Fitting a helical minibinder to holo-[acyl-carrier-protein] synthase

This site on bacterial holo-[acyl-carrier-protein] synthase posed a problem of mixed chemistry. Its strands displayed aliphatic and aromatic side chains among small serines, with acids and lysines close by. A binder had to cover the nonpolar surface without stranding those polar groups away from water or a partner.

Target sequence: MIGIGVDIVSIARMKETINRSGDIFLKRVFTEKEIENSLDHYNRDVYYSEIFAGKEAVFKSFCVKGDHRIEWQDIEILHGECGAPAVALKRYLRQLFDEKNGRKILLSLSWEPDTVIAFAALI

The starting minibinder had 77 residues and met the site with three helices: DDERRARIFARHARVFLRVMRRNGISTEEAAELFEAGLRRGDDDRVRDAVRSYLAELERDGSPEDAAIIRRVLERHQ

The predicted pose of the binder on its target:
């Protein structure tokens, strides 16, 4: 049992960021698959807020110390057949997951009118 | 602000509890996760998540499990 991460994101602030920065922000933070999947979502701002909060929560669950920078593209969050979020790790975080003998990353995404909350557990 | 955050966590705790239960996470294993997060001490949201989990256990009528989680909260108050 390794760690837990929690994050809360303002949907209005996400909307502002997307409006201001557009594709530059999206392509820096989200994977191509995540961006493609946004087209199927009823509310783009909620979708991106959930994925962003999910990436933050997952990263925090590793309890990485020091100046280690999150590589947003190294955490990919997709939805399975039942709609449950699934986490794929790449590069450094995948290696760290294996070194810690990780079994699974559990992720829960929920939202309110202006707020997204993400819970992640590295077990 | 803290009350609003707690209500949000309480409303969504059921989702996270379902995820943990589906993956066979025992209350003792959850307590180990929560202790690690609380010991880190850098995020009040971990404490709110633990409180929400405790509230769901008490509501579901699991007094033995609730006692385990309550002890974790008491150690880190």
């Amino acid at each position: 049992m390794i760690g837990i991460g929690v994050d809360i994101v303002s949907i209005a602030r996400m909307k502002e960021t997307i409006n201001r920065s557009g594709d530059i922000f999206l392509k820096r933070v989200f994977t191509e698959k995540e961006i493609e999947n946004s087209l199927d979502h009823y509310n783009r701002d909620v979708y991106y807020s959930e994925i962003f909060a999910g990436k933050e929560a997952v990263f925090k669950s590793f309890c990485v110390k020091g100046d280690h920078r999150i590589e947003w593209q190294d955490i990919e969050i997709l939805h399975g057949e039942c709609g449950a979020p699934a986490v794929a790790l790449k590069r450094y975080l995948r290696q760290l997951f294996d070194e810690k003998n990780g079994r699974k990353i559990l992720l829960s995404l929920s939202w309110e009118p202006d707020t997204v909350i993400a819970f992640a557990a590295l077990i | 602000d803290d009350e609003r955050r707690a209500r949000i966590f309480a409303r969504h705790a059921r989702v996270f509890l379902r995820v943990m239960r589906r993956n066979g996470i025992s209350t003792e294993e959850a307590a180990e996760l929560f202790e690690a997060g609380l010991r880190r001490g850098d995020d009040d949201r971990v404490r709110d998540a633990v409180r929400s989990y405790l509230a769901e256990l008490e509501r579901d009528g699991s007094p033995e499990d609730a006692a385990i989680i309550r002890r974790v909260l008491e150690r880190h108050q």

Every structure and effect described here came from a computational prediction of the interface, and none was measured. Each variant was made by editing the baseline, meaning the best binder so far, and was compared with it.

1. The edit was Gly37→Ser, and the binder's predicted hold on the target became tighter. Serine at this helix 2 position only grazed target Ile4, as glycine had, so its own contacts did not explain the gain. Elsewhere, binder Met20 and Phe34 settled against target Ile4 and Phe119, respectively. Replacing a flexible glycine may have steadied the helix. This variant became the baseline.

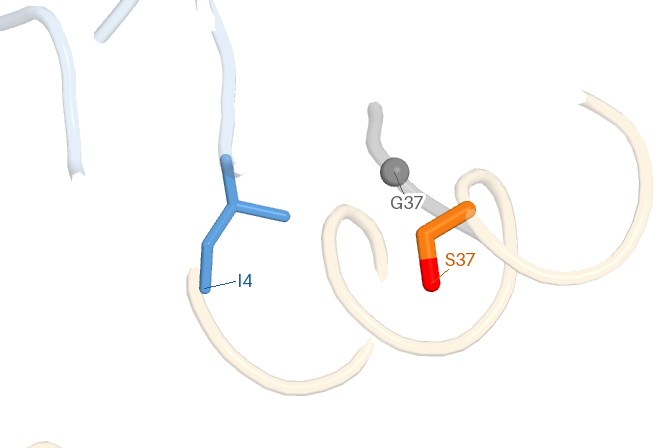
Gly37→Ser beside target Ile4, with the old side chain in gray, the new one in orange and the target residue in blue. Only one of the repeated predictions is pictured each time, with dashes for its possible hydrogen bonds; a bond that most other predictions lack is treated as absent in the text.

2. Ile8→Trp/Arg40→Asn/Val50→Ala raised predicted affinity greatly. In helix 1, Ile8 had rested on target Glu112, whereas the larger tryptophan hydrogen-bonded to that acid and also covered target Thr115 and Ile117. In helix 2, Asn40 exchanged arginine's hydrogen bond to the backbone of target Ile4 for contact with target Cys63 and Lys65. Ala50, in helix 3, lost valine's faint contact with target Val6. The binder also shifted, and no single edit could take the credit. All three were carried forward.

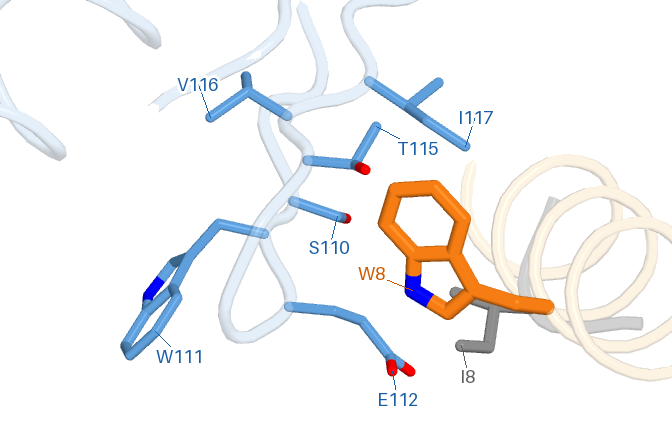
Ile8→Trp with target Glu112, Thr115 and Ile117.

3. Ala13→Met/Glu29→Asn sharply weakened predicted binding. Met13, in helix 1, lay against target Phe119 as alanine had, while Asn29, in helix 2, lost glutamate's contact with target Met1. The binder moved, and its His12 lost a hydrogen bond to target Ser110. Methionine may have been too bulky for the space, although that edit was not isolated.

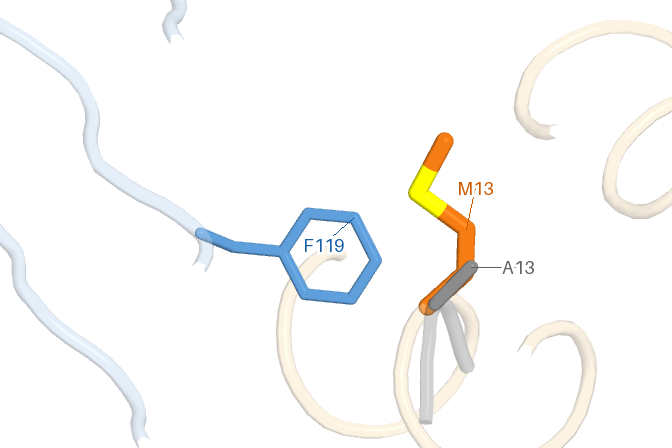
Ala13→Met beside target Phe119.

4. Here Phe16→Leu/Asn23→Gln lowered modelled binding considerably. From helix 1, the Phe16 ring had spanned target Leu106, Ser108, Phe119, Ala120 and Ala121, but leucine reached only Phe119. Gln23 stayed against target Leu106 and added a hydrogen bond to target Lys104. The missing ring was therefore the likelier cause, since a broad, flat side chain can fill the space above small strand residues.

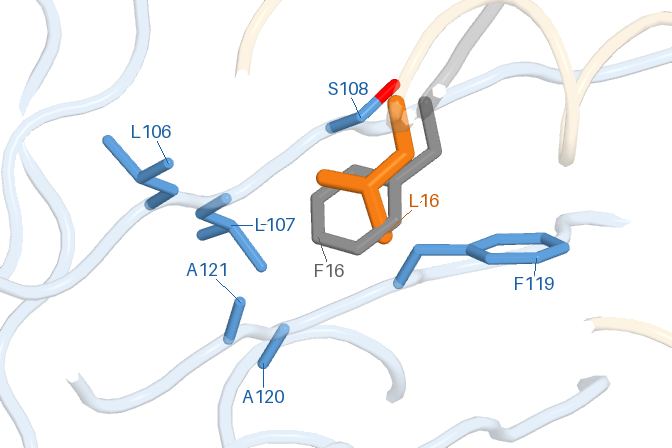
Phe16→Leu with target Leu106, Ser108, Phe119 and Ala121.

5. What Asn40→Asp did to predicted binding was to weaken it severely. Asparagine had leaned on target Cys63 and Lys65, while aspartate found no lasting partner. A hydrogen bond that binder Ser37 made in the baseline, to the backbone of target Ile4, also disappeared. The two side chains are nearly identical in shape, which suggested that negative charge was poorly tolerated here despite the nearby lysine.

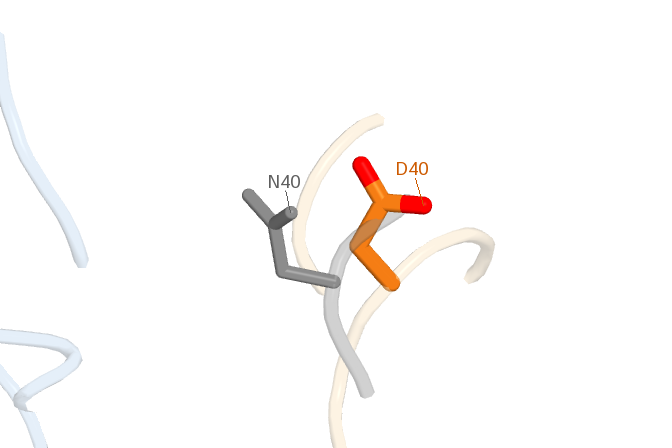
Asn40→Asp, with the old binder laid onto the new pose and no target residue near enough to draw.

6. The Arg45→Gln variant was predicted to be far less able to bind. From helix 3, arginine had lain along target Val6 and Ile8 and formed a salt bridge with target Asp7, though it sat near the like charge of target Lys60. Glutamine traded all this for a hydrogen bond to that lysine. Binder Phe9 and Ala13 also lost contacts, so the cost may have come from wider repacking as much as from the missing charge.

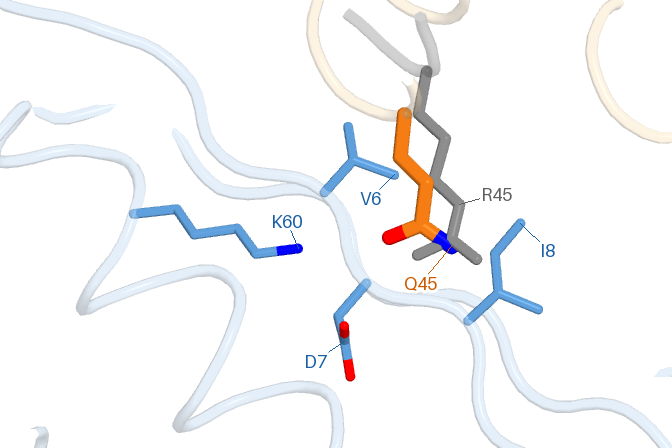
Arg45→Gln with target Val6, Asp7, Ile8 and Lys60.

7. With Phe9→Gln/Phe16→Leu/Phe34→Tyr, the computed hold on the target became much looser. Binder Phe9 had nestled among target Val6, Ile117 and Phe119, whereas glutamine only skimmed the surface. Leu16 scarcely reached target Phe119, while Tyr34 preserved the contact with target Ile4. Stripping two aromatic rings from helix 1 probably left too much nonpolar surface uncovered.

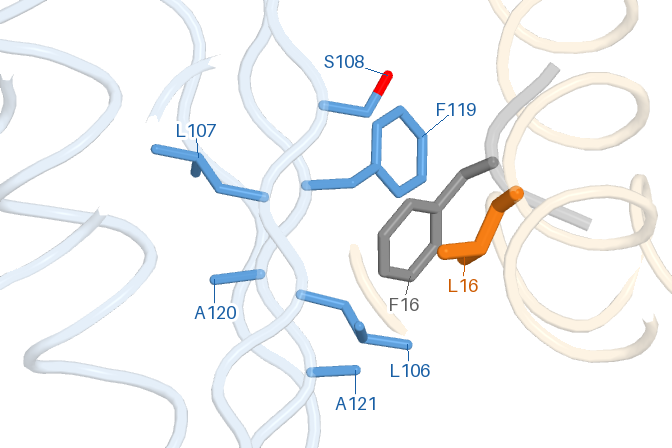
Phe16→Leu facing target Leu106, Ser108, Phe119 and Ala120.

8. Ala13→Met/Met20→Glu/Glu29→Asp lowered predicted affinity steeply. The binder could not be placed reliably, so only the old contacts offered clues: Ala13 had met target Phe119, Met20 had brushed target Ile4 and Leu106, and Glu29 had rested on target Met1. A carboxylate at position 20 would be costly to bury beside those aliphatic residues, but any of the edits could have contributed.

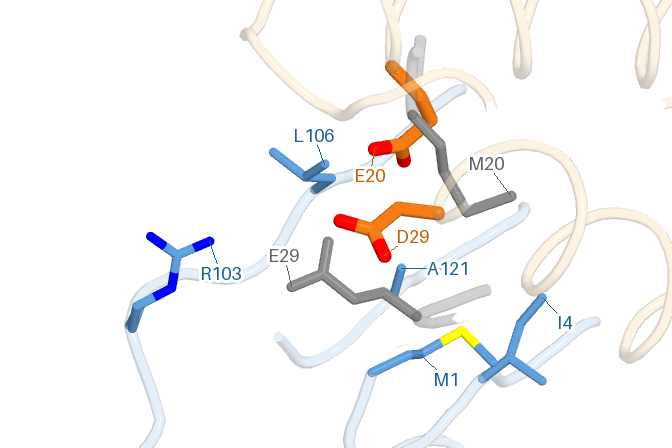
Met20→Glu/Glu29→Asp with target Met1, Ile4, Arg103 and Leu106.

9. Phe9→Tyr/Ala13→Ser/Val46→Phe greatly weakened modelled binding. No dependable arrangement of the complex emerged. Binder Phe9 and Ala13 had both touched target Phe119, and Val46 had sat at the edge of target Ile4 and Val6. Adding two hydroxyls to a nonpolar patch was one plausible cause, and crowding by the new ring in helix 3 was another.

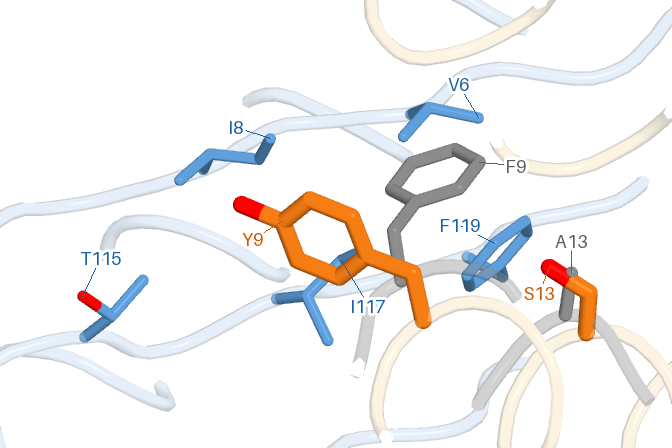
Phe9→Tyr/Ala13→Ser with target Val6, Ile8, Ile117 and Phe119.

10. Here Phe16→Glu/Ser37→Met lowered predicted binding drastically, and the binder's position became uncertain. Glutamate put a charge where the ring had covered the largely nonpolar patch around target Phe119. Methionine removed the small polar residue that had bonded to the backbone of target Ile4. Either could have accounted for the loss.

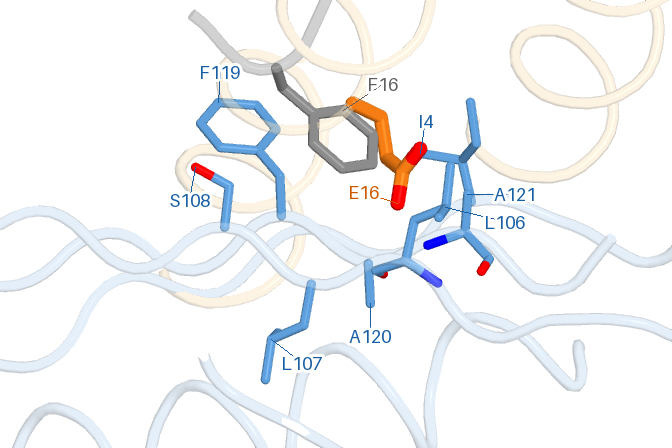
Phe16→Glu, with the variant laid onto the earlier design's pose, near target Leu106, Phe119 and Ala121.

11. The predicted effect of Trp8→Arg/Arg45→Asn was to strengthen binding. Arg8 gave up tryptophan's hydrogen bond and its spread over target Thr115 and Ile117, but stayed against target Glu112 and formed a salt bridge with target Asp114. Asn45 kept only the contact with target Val6, losing both the pairing with target Asp7 and the charge next to target Lys60. Better placement of positive charge may have outweighed the lost packing. Both edits entered the baseline.

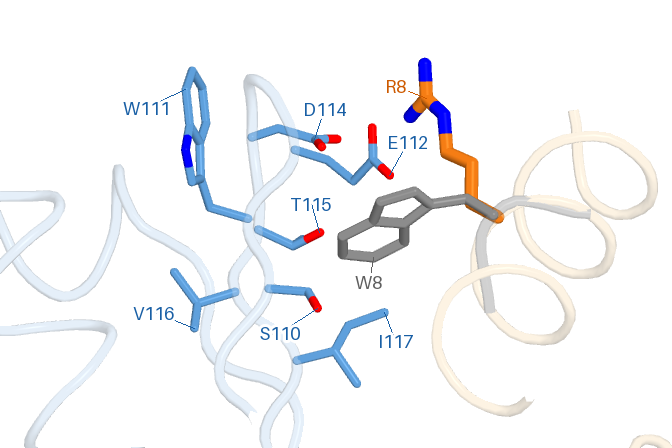
Trp8→Arg with target Glu112, Asp114, Thr115 and Ile117.

12. The edits were Asn23→Pro/Arg39→Phe, and the expected hold became far looser. The complex had no trustworthy geometry. Binder Asn23 had hydrogen-bonded to target Lys104 and touched target Leu106, while Arg39 had only grazed target Lys65. Proline lacks that polar side chain and may have distorted helix 1, though the phenylalanine could not be excluded as a cause.

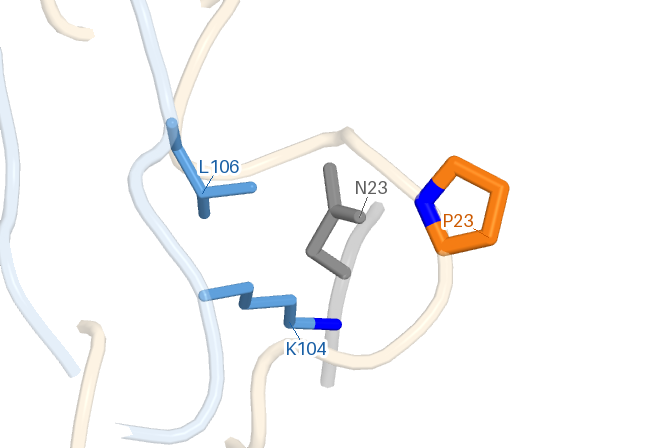
Asn23→Pro beside target Lys104 and Leu106.

13. Val46→Leu kept predicted affinity about the same. The longer side chain turned glancing contacts with target Ile4 and Val6 into proper packing, and binder Phe16 picked up target Leu107. The added contact brought no clear benefit, suggesting that either aliphatic residue served here. The baseline kept valine.

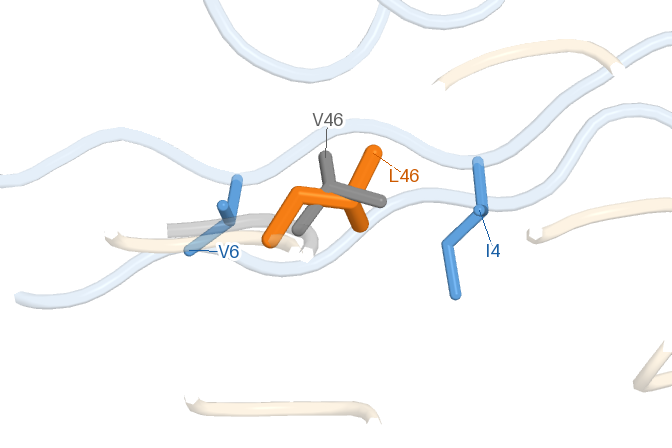
Val46→Leu beside target Ile4 and Val6.

14. His12→Gln left modelled binding essentially unchanged. At this helix 1 position, glutamine preserved histidine's hydrogen bond to target Ser110 and its contact with target Ile117, but let go of target Glu112. The bond to that acid therefore seemed dispensable in this setting. Histidine stayed in the baseline.

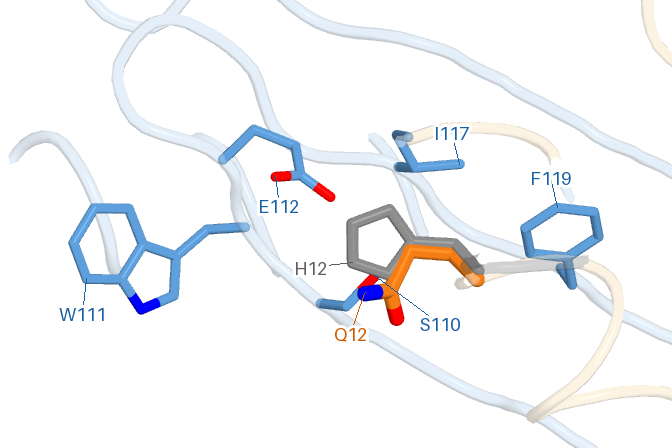
His12→Gln with target Ser110, Glu112 and Ile117.

15. The His12→Gln/Asn23→Leu/Asn45→Arg variant was predicted to be much less able to bind, and its placement was unreliable. Leu23 could not offer asparagine's side-chain hydrogen bonding near target Lys104, and Arg45 may have returned a positive charge to the vicinity of target Lys60. Since Gln12 alone had been tolerated, suspicion fell on those two edits or on the combination.

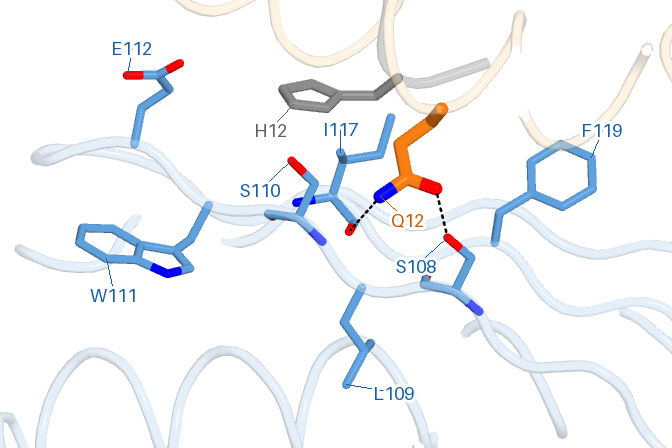
His12→Gln near target Ser108, Ser110, Glu112 and Phe119.

16. Here Arg8→Trp/Ile25→Leu lowered computed binding sharply. Tryptophan spread across target Ser110 to Glu112 and Thr115 to Ile117, but forfeited the salt bridge with target Asp114. In the loop after helix 1, Leu25 kept its contact with target Ile123 and added target Met1. Binder Glu32 meanwhile lost that methionine, and His12 lost its hydrogen bond to target Glu112. These exchanges did not readily explain so large a drop.

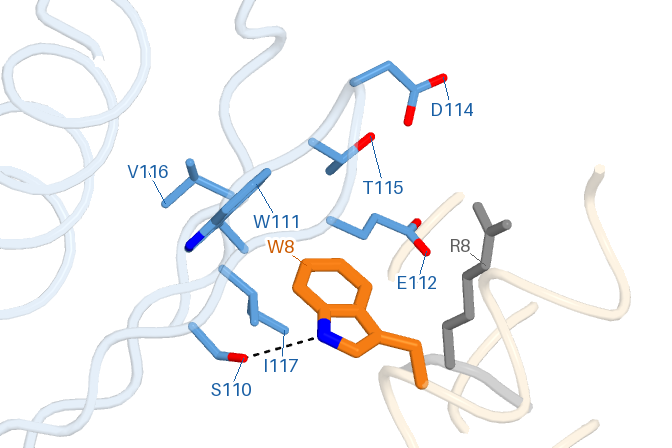
Arg8→Trp with target Trp111, Glu112, Asp114 and Ile117.

17. What Arg8→Ile/Phe16→Tyr/Phe34→Leu did to predicted binding was to weaken it. Ile8 traded the salt bridge with target Asp114 for contact with target Thr115 and Ile117, and Leu34 still met target Ile4. Tyr16 retained only target Phe119 from phenylalanine's broad footprint. Even an added hydroxyl may have fitted poorly there, although the accompanying edits clouded that reading.

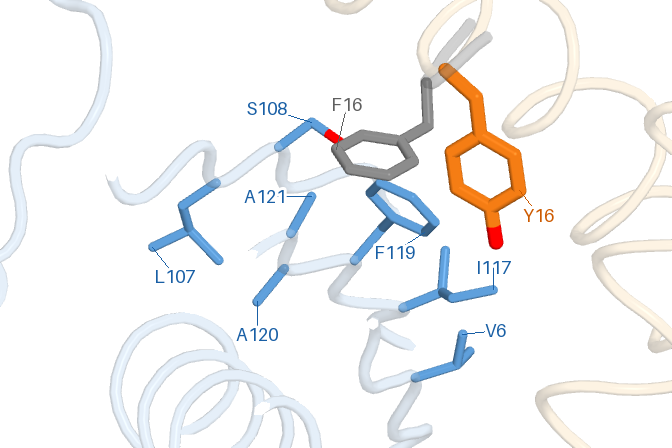
Phe16→Tyr with target Ser108, Phe119, Ala120 and Ala121.

18. The Arg8→Trp/His12→Gln/Val46→Leu variant was predicted to bind about as well as the baseline, and was not carried forward. Trp8 again replaced the salt bridge to target Asp114 with broad packing, Gln12 held on to target Ser110, and Leu46 lay against target Ile4 and Val6. As the latter two had each been neutral, tryptophan and arginine appeared comparable at position 8. That pointed indirectly to Leu25 as the liability in variant 16, and to Asn45 as a contributor in variant 11.

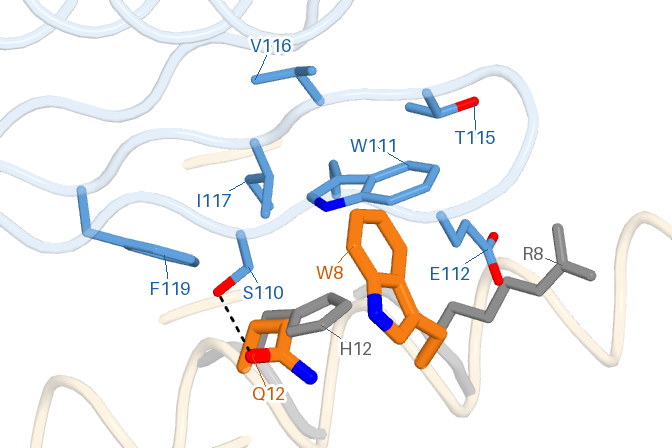
Arg8→Trp/His12→Gln with target Ser110, Glu112, Thr115 and Ile117.

The best design was variant 11, which was predicted to bind far better than the start and differed from it by Ile8→Arg/Gly37→Ser/Arg40→Asn/Arg45→Asn/Val50→Ala.

Final sequence: DDERRARRFARHARVFLRVMRRNGISTEEAAELFEASLRNGDDDNVRDAARSYLAELERDGSPEDAAIIRRVLERHQ

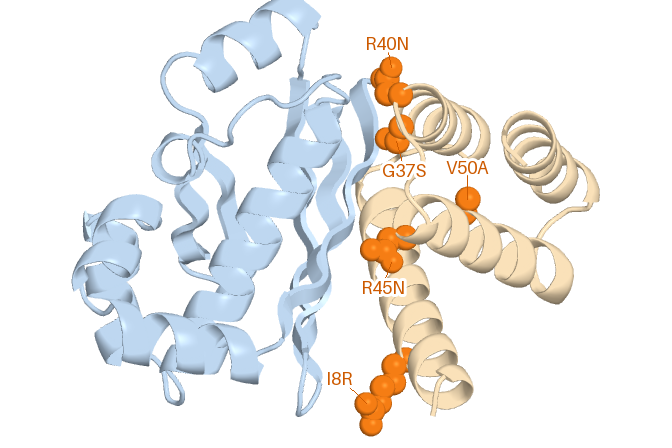
The whole final complex, with the target in pale blue, the binder in pale orange and the side chains that differ from the start as orange spheres.

The predictions favored a nonpolar core on binder helix 1, with Phe9, a small Ala13 and Phe16 gathered around target Phe119. Variants that put polar groups at these positions, shrank the rings or enlarged the alanine all fared worse, although each carried several edits. There was more freedom nearby: position 8 took arginine to pair with an acid or tryptophan to cover the surface, and position 12 took histidine or glutamine to bond with target Ser110.

Around that core, the predictions favored keeping binder Asn23 and Ile25, with Leu33 and Phe34 over target Ile4 and either valine or leucine at position 46. They also favored compact, neutral polar residues in Ser37, Asn40 and Asn45. The clearest things to avoid were aspartate at 40 and glutamine at 45, each of which, as a lone edit, sharply reduced predicted binding.